# Side-chain edits in a minibinder against an MPN domain-containing protein

The site on this MPN domain-containing protein mixes aliphatic and aromatic side chains with charged groups and exposed backbone. A binder must cover the nonpolar surface without leaving polar groups stripped of water and unpaired. The scaffold examined here is a helical minibinder of 64 residues. All structures and binding outcomes below come from computation, not measurement.

Target sequence: MTYACSAATIGRLSEDIFAHARACHPQECCGLVILTPDDCQYRPCINTSPEPHRHFLITPEDYLSASAAGTIIALVHSHPDGPPELSPADKAAMRHSACSWWLVCGDSIYRFGDENELT

Starting binder sequence: QSALEIVDELIGEVGPDLKRRLLDLKRAIEEGNEPLFNFAVIKILEADPEMEGSIDRIKQALRQ

Predicted complex (target, then binder):
């Protein structure tokens, strides 16, 4: 089943995501969009990568907490200084993640994947 | 071949970072912990996308 979010919901999520990316700059931000019974939420996560300017690593605690709170529909990370493209590693991981992957680059959010995309 | 046997073979073939990630996957399989399994797969593929074929083999073995 594909979930379609309203334009207002997409706008609110985008504001939260851009704010998080700005707060983490020049390091990559990362986080999770979850669907709960009440709402669709962005949950910012701590980037624990040893190379956080070029990579992200979500903690098991953040991932499992989000999974317990709702259905993960998107994994979010930012490229403060990279292209608006998923790496080969990101693409492989996305195929096995059962969620859309959203990438913040510049003033835009690029959305990849098919079944959990917001319309 | 069982999913745990495949994981154990891979652990013997990889460097310490991937071994650590595969041990997390092994624990998820042993415990039947689906969220931890999904997370461990993401971490393995972020470290080495060439592992995707091995992940597919493991998943197929679990369906048997």
């Amino acid at each position: 089943m594909t979930y379609a979010c309203s334009a207002a919901t997409i706008g609110r999520l985008s504001e939260d995501i851009f704010a998080h990316a700005r707060a983490c700059h020049p390091q990559e931000c990362c986080g999770l969009v979850i669907l709960t019974p009440d709402d669709c939420q962005y949950r910012p996560c701590i980037n624990t990568s040893p190379e956080p300017h070029r990579h992200f690593l979500i903690t098991p605690e953040d991932y499992l907490s989000a999974s317990a709170a709702g259905t993960i529909i998107a994994l979010v990370h930012s490229h403060p200084d990279g292209p608006p493209e998923l790496s080969p590693a990101d693409k492989a991981a996305m195929r096995h993640s059962a969620c859309s992957w959203w990438l913040v680059c510049g003033d835009s959010i690029y959305r990849f994947g098919d079944e959990n995309e917001l319309t | 071949q069982s999913a745990l046997e495949i994981v154990d073979e891979l652990i013997g073939e990889v460097g310490p970072d991937l071994k650590r990630r595969l041990l997390d996957l092994k624990r998820a399989i042993e415990e039947g912990n689906e969220p931890l399994f999904n997370f461990a797969v993401i971490k393995i593929l972020e470290a080495d996308p060439e592992m995707e074929g091995s992940i597919d083999r493991i998943k197929q073995a679990l369906r048997q």

The starting binder meets the target through helices 3 and 4. Each design is compared with its parent, the best design up to that point, and edits are carried forward only where stated.

## E46->K

Binder E46, in helix 3, lies against target D90, A93 and W101, bringing two negative charges close together. On a quick pass, E46->K seems neutral for predicted binding. The lysine forms a salt bridge with D90, touches target F56 and hydrogen-bonds to its backbone. These gains may be offset by lost packing against A93 and W101.

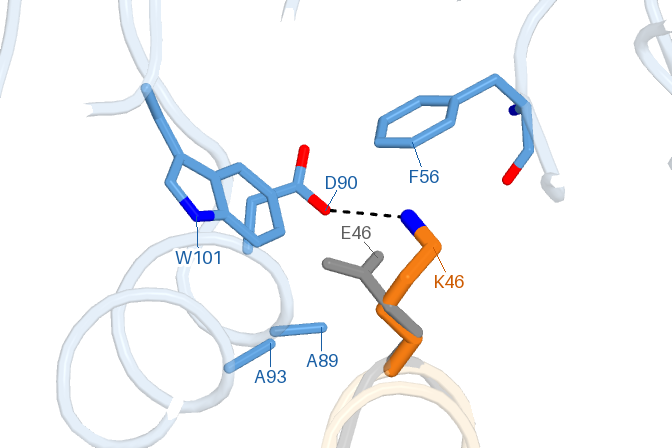
E46->K near target F56, D90, A93 and W101, with the old side chain gray, the new one orange and target residues blue. Only one of the repeated predictions is pictured each time, with dashes for its possible hydrogen bonds; the text counts only contacts that most of the models share.

## D56->S

Binder D56, in helix 4, only grazes target H96. In the modelled complex, D56->S is a strongly affinity-reducing change. Serine grazes H96 too, and binder P35 gains contact with target S67, so the contacts do not explain the loss.

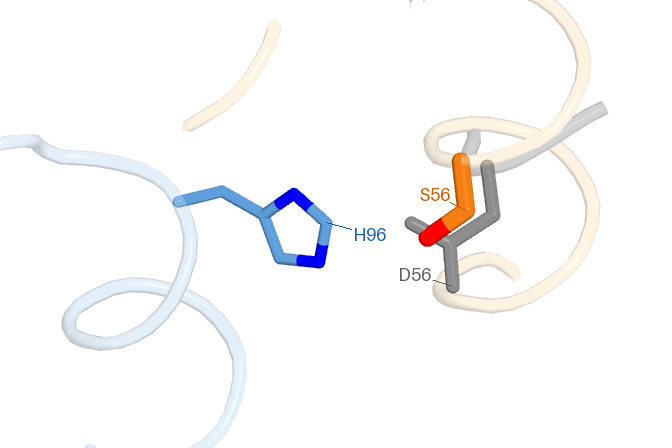
D56->S beside target H96.

## D24->E

This edit lengthens binder D24, a helix 2 residue with no lasting target contact. Predicted binding improves, and the design becomes the parent. Glutamate just reaches target P60, while binder P35 and L36 settle against target S67 and L64, respectively. The benefit may come from a small shift in how the binder sits.

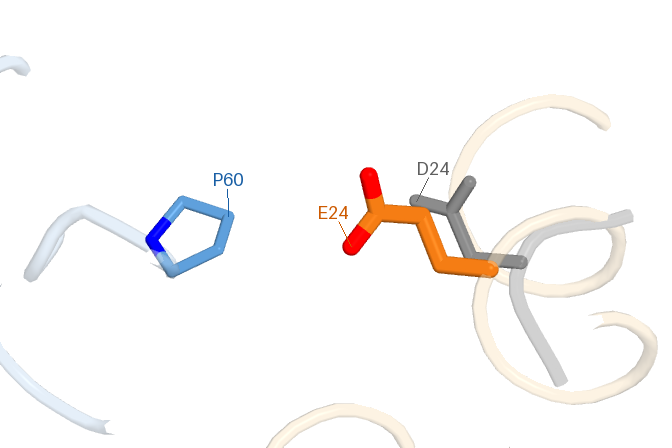
D24->E beside target P60.

## I42->Y

Binder I42, in helix 3, rests on target S97 and W101. At first look, I42->Y seems to hurt predicted binding severely. The variant cannot be placed reliably on the target, so its contacts are unknown. A phenol ring is plausibly too large for the space that isoleucine fills.

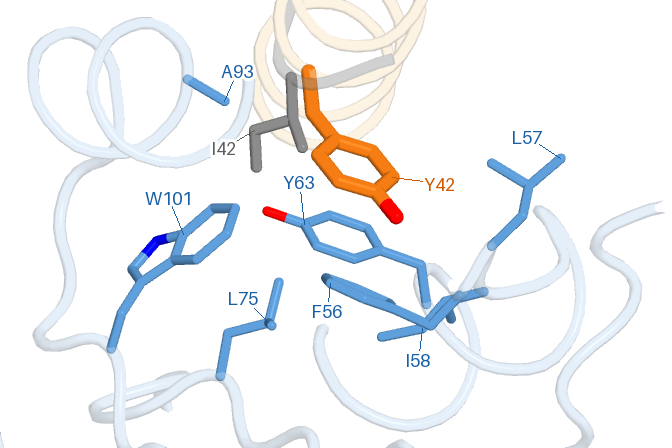
I42->Y among target residues including I58, Y63, L75 and W101.

## N38->R

Binder N38, in helix 3, makes only glancing contact with target Y63. For the bound minibinder, N38->R is predicted to enhance affinity, and it joins E24 in the parent. Arginine lies against target S97 and A98, although binder P35 loses its packing with target S67. The longer side chain probably covers surface that asparagine cannot reach.

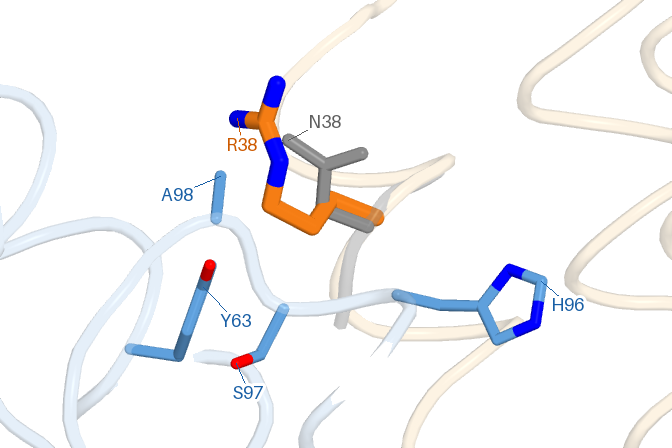
N38->R with target Y63, H96, S97 and A98.

## R38->G

Here the edit removes the side chain of binder R38, which touches target S97 and A98. Computed binding worsens sharply. Glycine keeps no persistent contact with the target, which likely accounts for the loss, and its flexibility may also weaken the helix.

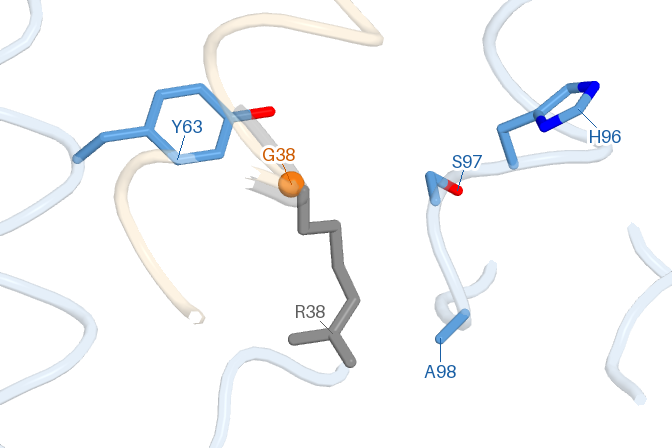
R38->G with target Y63, H96, S97 and A98.

## I55->V

Binder I55, in helix 4, leans on target H96. Shortening it to valine appears to leave predicted binding about the same. Valine still meets H96, suggesting that the extra carbon of isoleucine contributes little here.

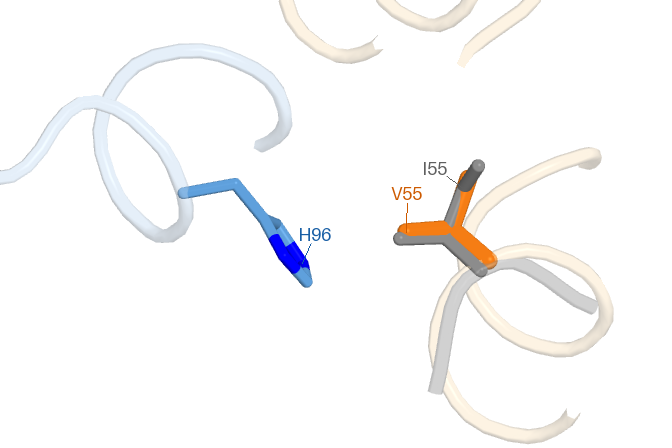
I55->V beside target H96.

## E46->D

Binder E46 contacts target D90, A93 and W101, and aspartate offers the same charge on a shorter chain. In the modelled complex, this is an affinity-reducing change. Aspartate loses the packing yet remains near the negative charge of D90. Taken with the tolerated lysine, this suggests that reach matters more here than the sign of the charge.

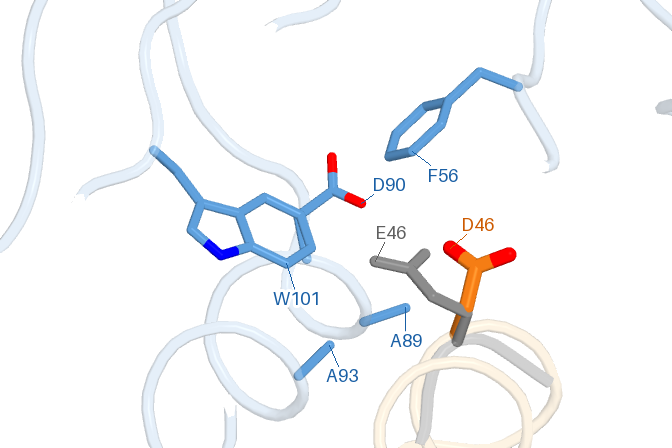
E46->D with target F56, A89, D90, A93 and W101.

## L45->I

The edit considered here replaces binder L45, which covers target A92, A93 and H96 from helix 3, with its isomer. Predicted binding worsens greatly. Isoleucine touches the same residues, but binder E46 no longer packs against target D90. Branching next to the backbone may disturb the local fit or the helix, though the contacts alone hardly explain so large an effect.

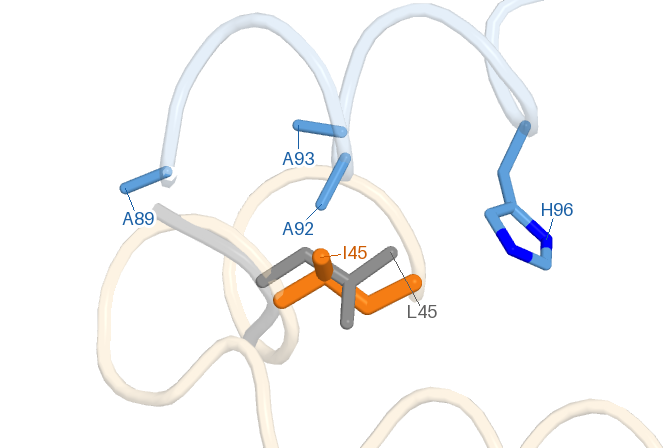
L45->I with target A89, A92, A93 and H96.

## F39->M

Binder F39, in helix 3, spreads across target I58, T59, P60 and Y63. On a quick assessment, F39->M seems neutral for computed binding. Methionine retains only I58 and Y63, but binder R21 now meets target L57, and binder P35 meets target Y63 and S67. These contacts may compensate for the missing ring.

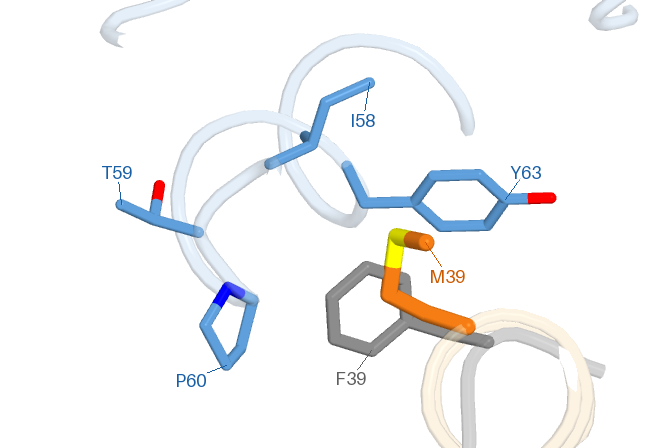
F39->M with target I58, T59, P60 and Y63.

## R38->H

Histidine replaces binder R38, the partner of target S97 and A98. For the complex, this is predicted to be a strongly affinity-reducing change. The ring merely brushes target Y63 and H96, and is probably too short to occupy the surface that arginine covers.

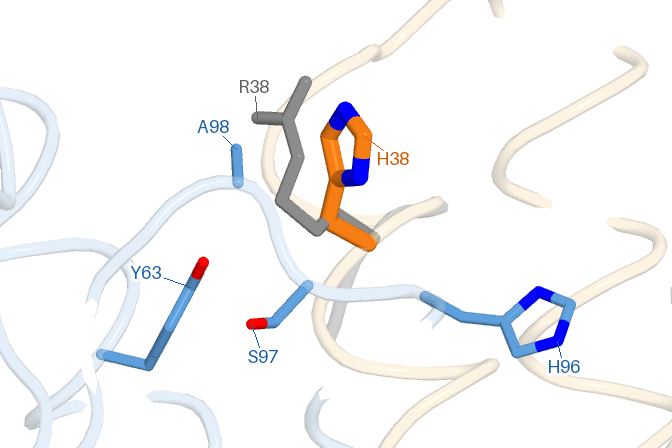
R38->H with target Y63, H96, S97 and A98.

## P35->V

This design concerns binder P35, which skims target Y63, L64 and S67 from helix 3. With valine in its place, predicted binding holds. Valine sits more firmly against Y63, but that contact apparently offers little net benefit, and the parent keeps proline.

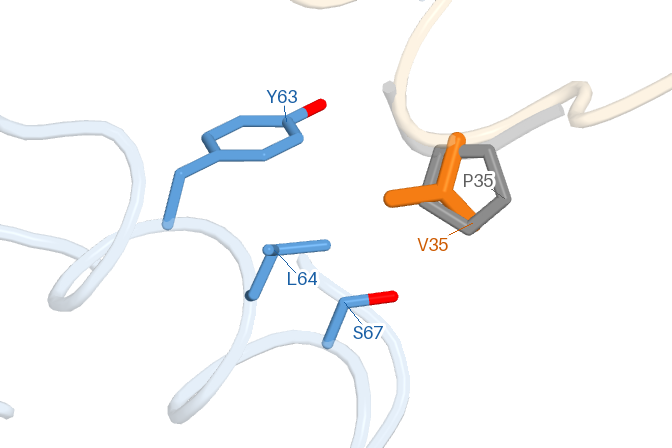
P35->V with target Y63, L64 and S67.

## R38->F

Binder R38, lying against target S97 and A98, is exchanged for an uncharged aromatic residue. The edit appears to hurt predicted binding badly, and no dependable bound arrangement emerges. Bulk alone seems a poor substitute for a long, flexible chain with a polar tip.

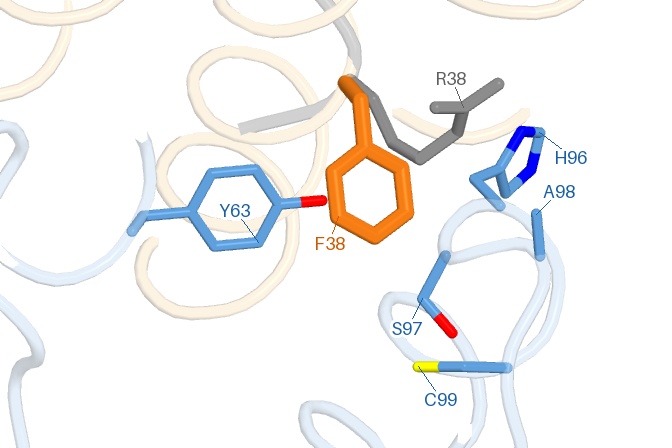
R38->F laid onto the parent's pose, with target Y63, H96, S97, A98 and C99.

## I42->V

Valine trims a carbon from binder I42, which contacts target S97 and W101. In the modelled complex, this greatly reduces affinity. Both contacts persist, so no lost partner explains the result. Considered alongside tyrosine, it suggests a closely fitted space that valine underfills and a large ring overfills.

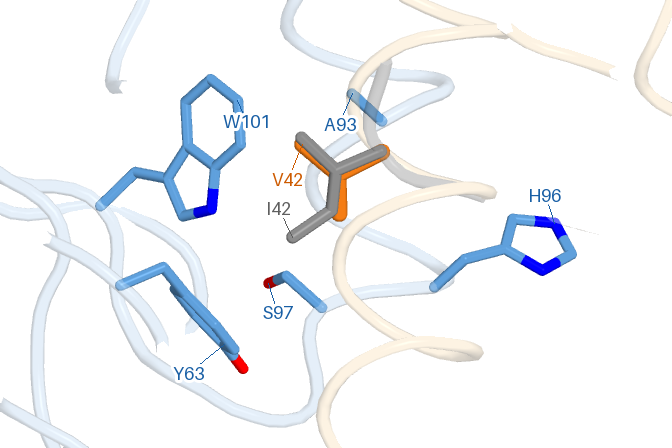
I42->V with target Y63, A93, H96, S97 and W101.

## R38->K

Here the edit preserves the positive charge of binder R38, which rests on target S97 and A98. Predicted binding worsens, though less than with glycine, histidine or phenylalanine. Lysine keeps A98 but loses S97. A long cationic chain thus seems to supply part of the benefit, with the broad guanidinium group of arginine supplying more.

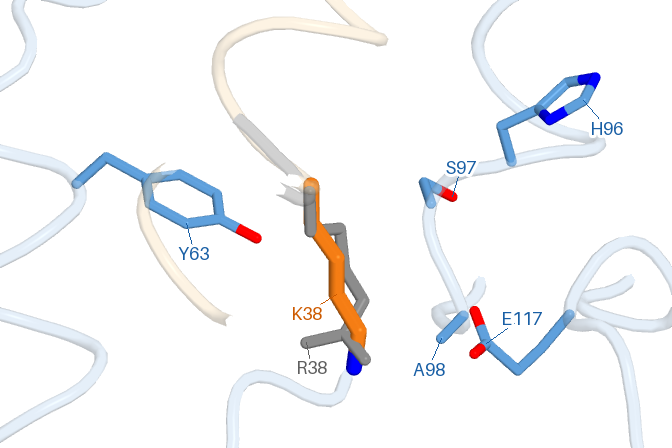
R38->K with target Y63, H96, S97, A98 and E117.

## P49->K

Binder P49, in helix 4, sits against target P88 and A89. At first pass, P49->K seems very damaging to predicted binding. Lysine touches the same residues, leaving the cause unclear. The compact proline ring may fit this patch better or hold the backbone in a useful shape.

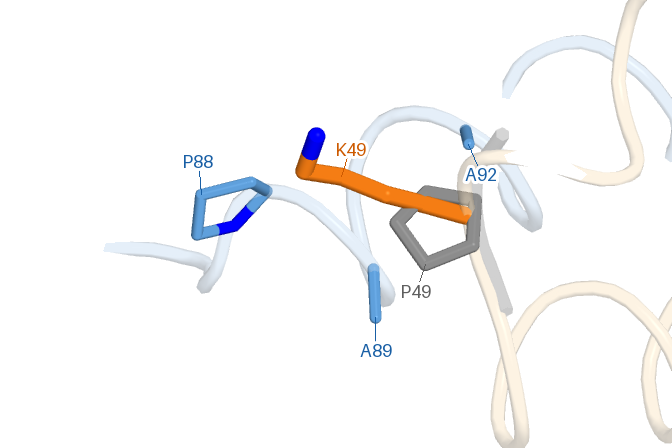
P49->K with target P88, A89 and A92.

## R38->F, K43->W and K59->L

In the parent, binder R38 contacts target S97 and A98, binder K43 lies on target L57, and binder K59 hydrogen-bonds to target H96. Replacing all three with hydrophobic residues is predicted to reduce affinity greatly, and the bound arrangement is uncertain. A leucine side chain cannot make the hydrogen bond, but R38->F alone already carries a large predicted penalty, so the other edits cannot be judged separately.

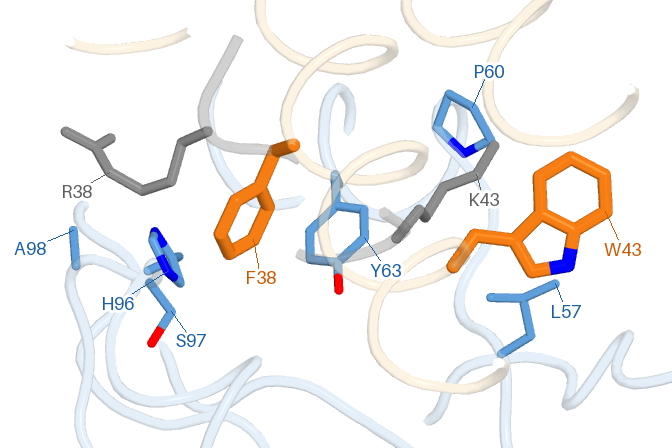
R38->F and K43->W with target L57, P60, Y63, H96, S97 and A98.

## D17->E, F39->Y and K43->A

Binder D17, in helix 2, has no stable target contact. Binder F39 covers target I58, T59, P60 and Y63, and binder K43 touches target L57. With the three edits together, predicted binding improves, and the design becomes the parent.

Tyrosine preserves the ring contacts and adds a hydrogen bond to the backbone of target I58. Binder A43 only brushes L57, binder E17 lightly touches target P50 and L57, and binder R21 now lies against L57. The hydrogen bond may help, and alanine may leave room for R21, but no design isolates these edits.

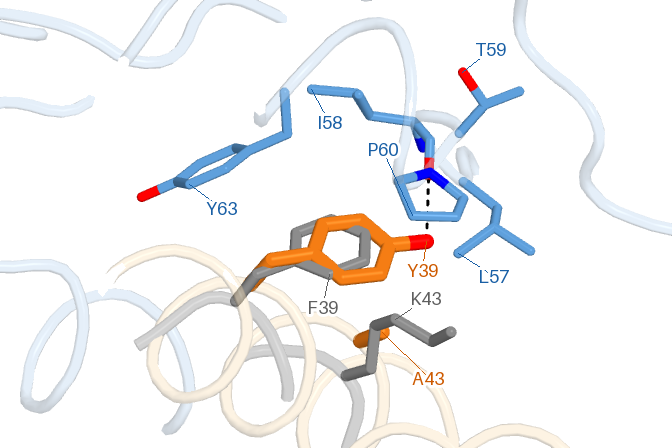
F39->Y and K43->A with target L57, I58, T59, P60 and Y63.

## The design carrying D17->E, D24->E, N38->R, F39->Y and K43->A

This design is the best of the series, with predicted binding far better than that of the starting binder.

Final binder sequence: QSALEIVDELIGEVGPELKRRLLELKRAIEEGNEPLFRYAVIAILEADPEMEGSIDRIKQALRQ

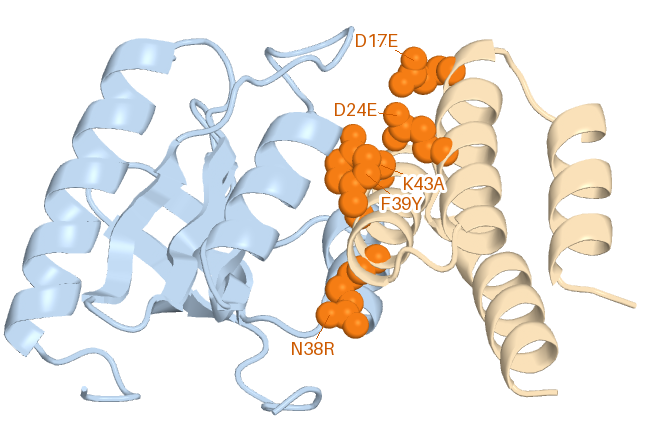
The whole final complex, with the target pale blue, the binder pale orange and side chains that differ from the start as orange spheres.

## What the predictions favor at this site

Binder helix 3 carries most of the modelled interface. The predictions favor isoleucine at 42 against target S97 and W101, leucine at 45 against target A92, A93 and H96, and arginine at 38 reaching target S97 and A98. Position 39 accepts phenylalanine or methionine, and in the best design holds a tyrosine that bonds to the target backbone. Position 46 appears to need a long side chain, of either charge.

In helix 4, the predictions favor keeping binder P49 against target P88 and A89, and keeping binder D56 despite its slight contact. Binder V41, E52 and K59 surround target H96, and E52 forms a salt bridge with target R95, although none of these is edited alone. In helix 2, glutamate is favored at 24, near target P60, while binder E17 is supported only in combination with Y39 and A43.

Binder positions 35 and 55 tolerate valine. The predictions argue against shortening 38 or 46, placing rings at 38 or 42, and assuming that similar aliphatic residues are interchangeable at 42 and 45.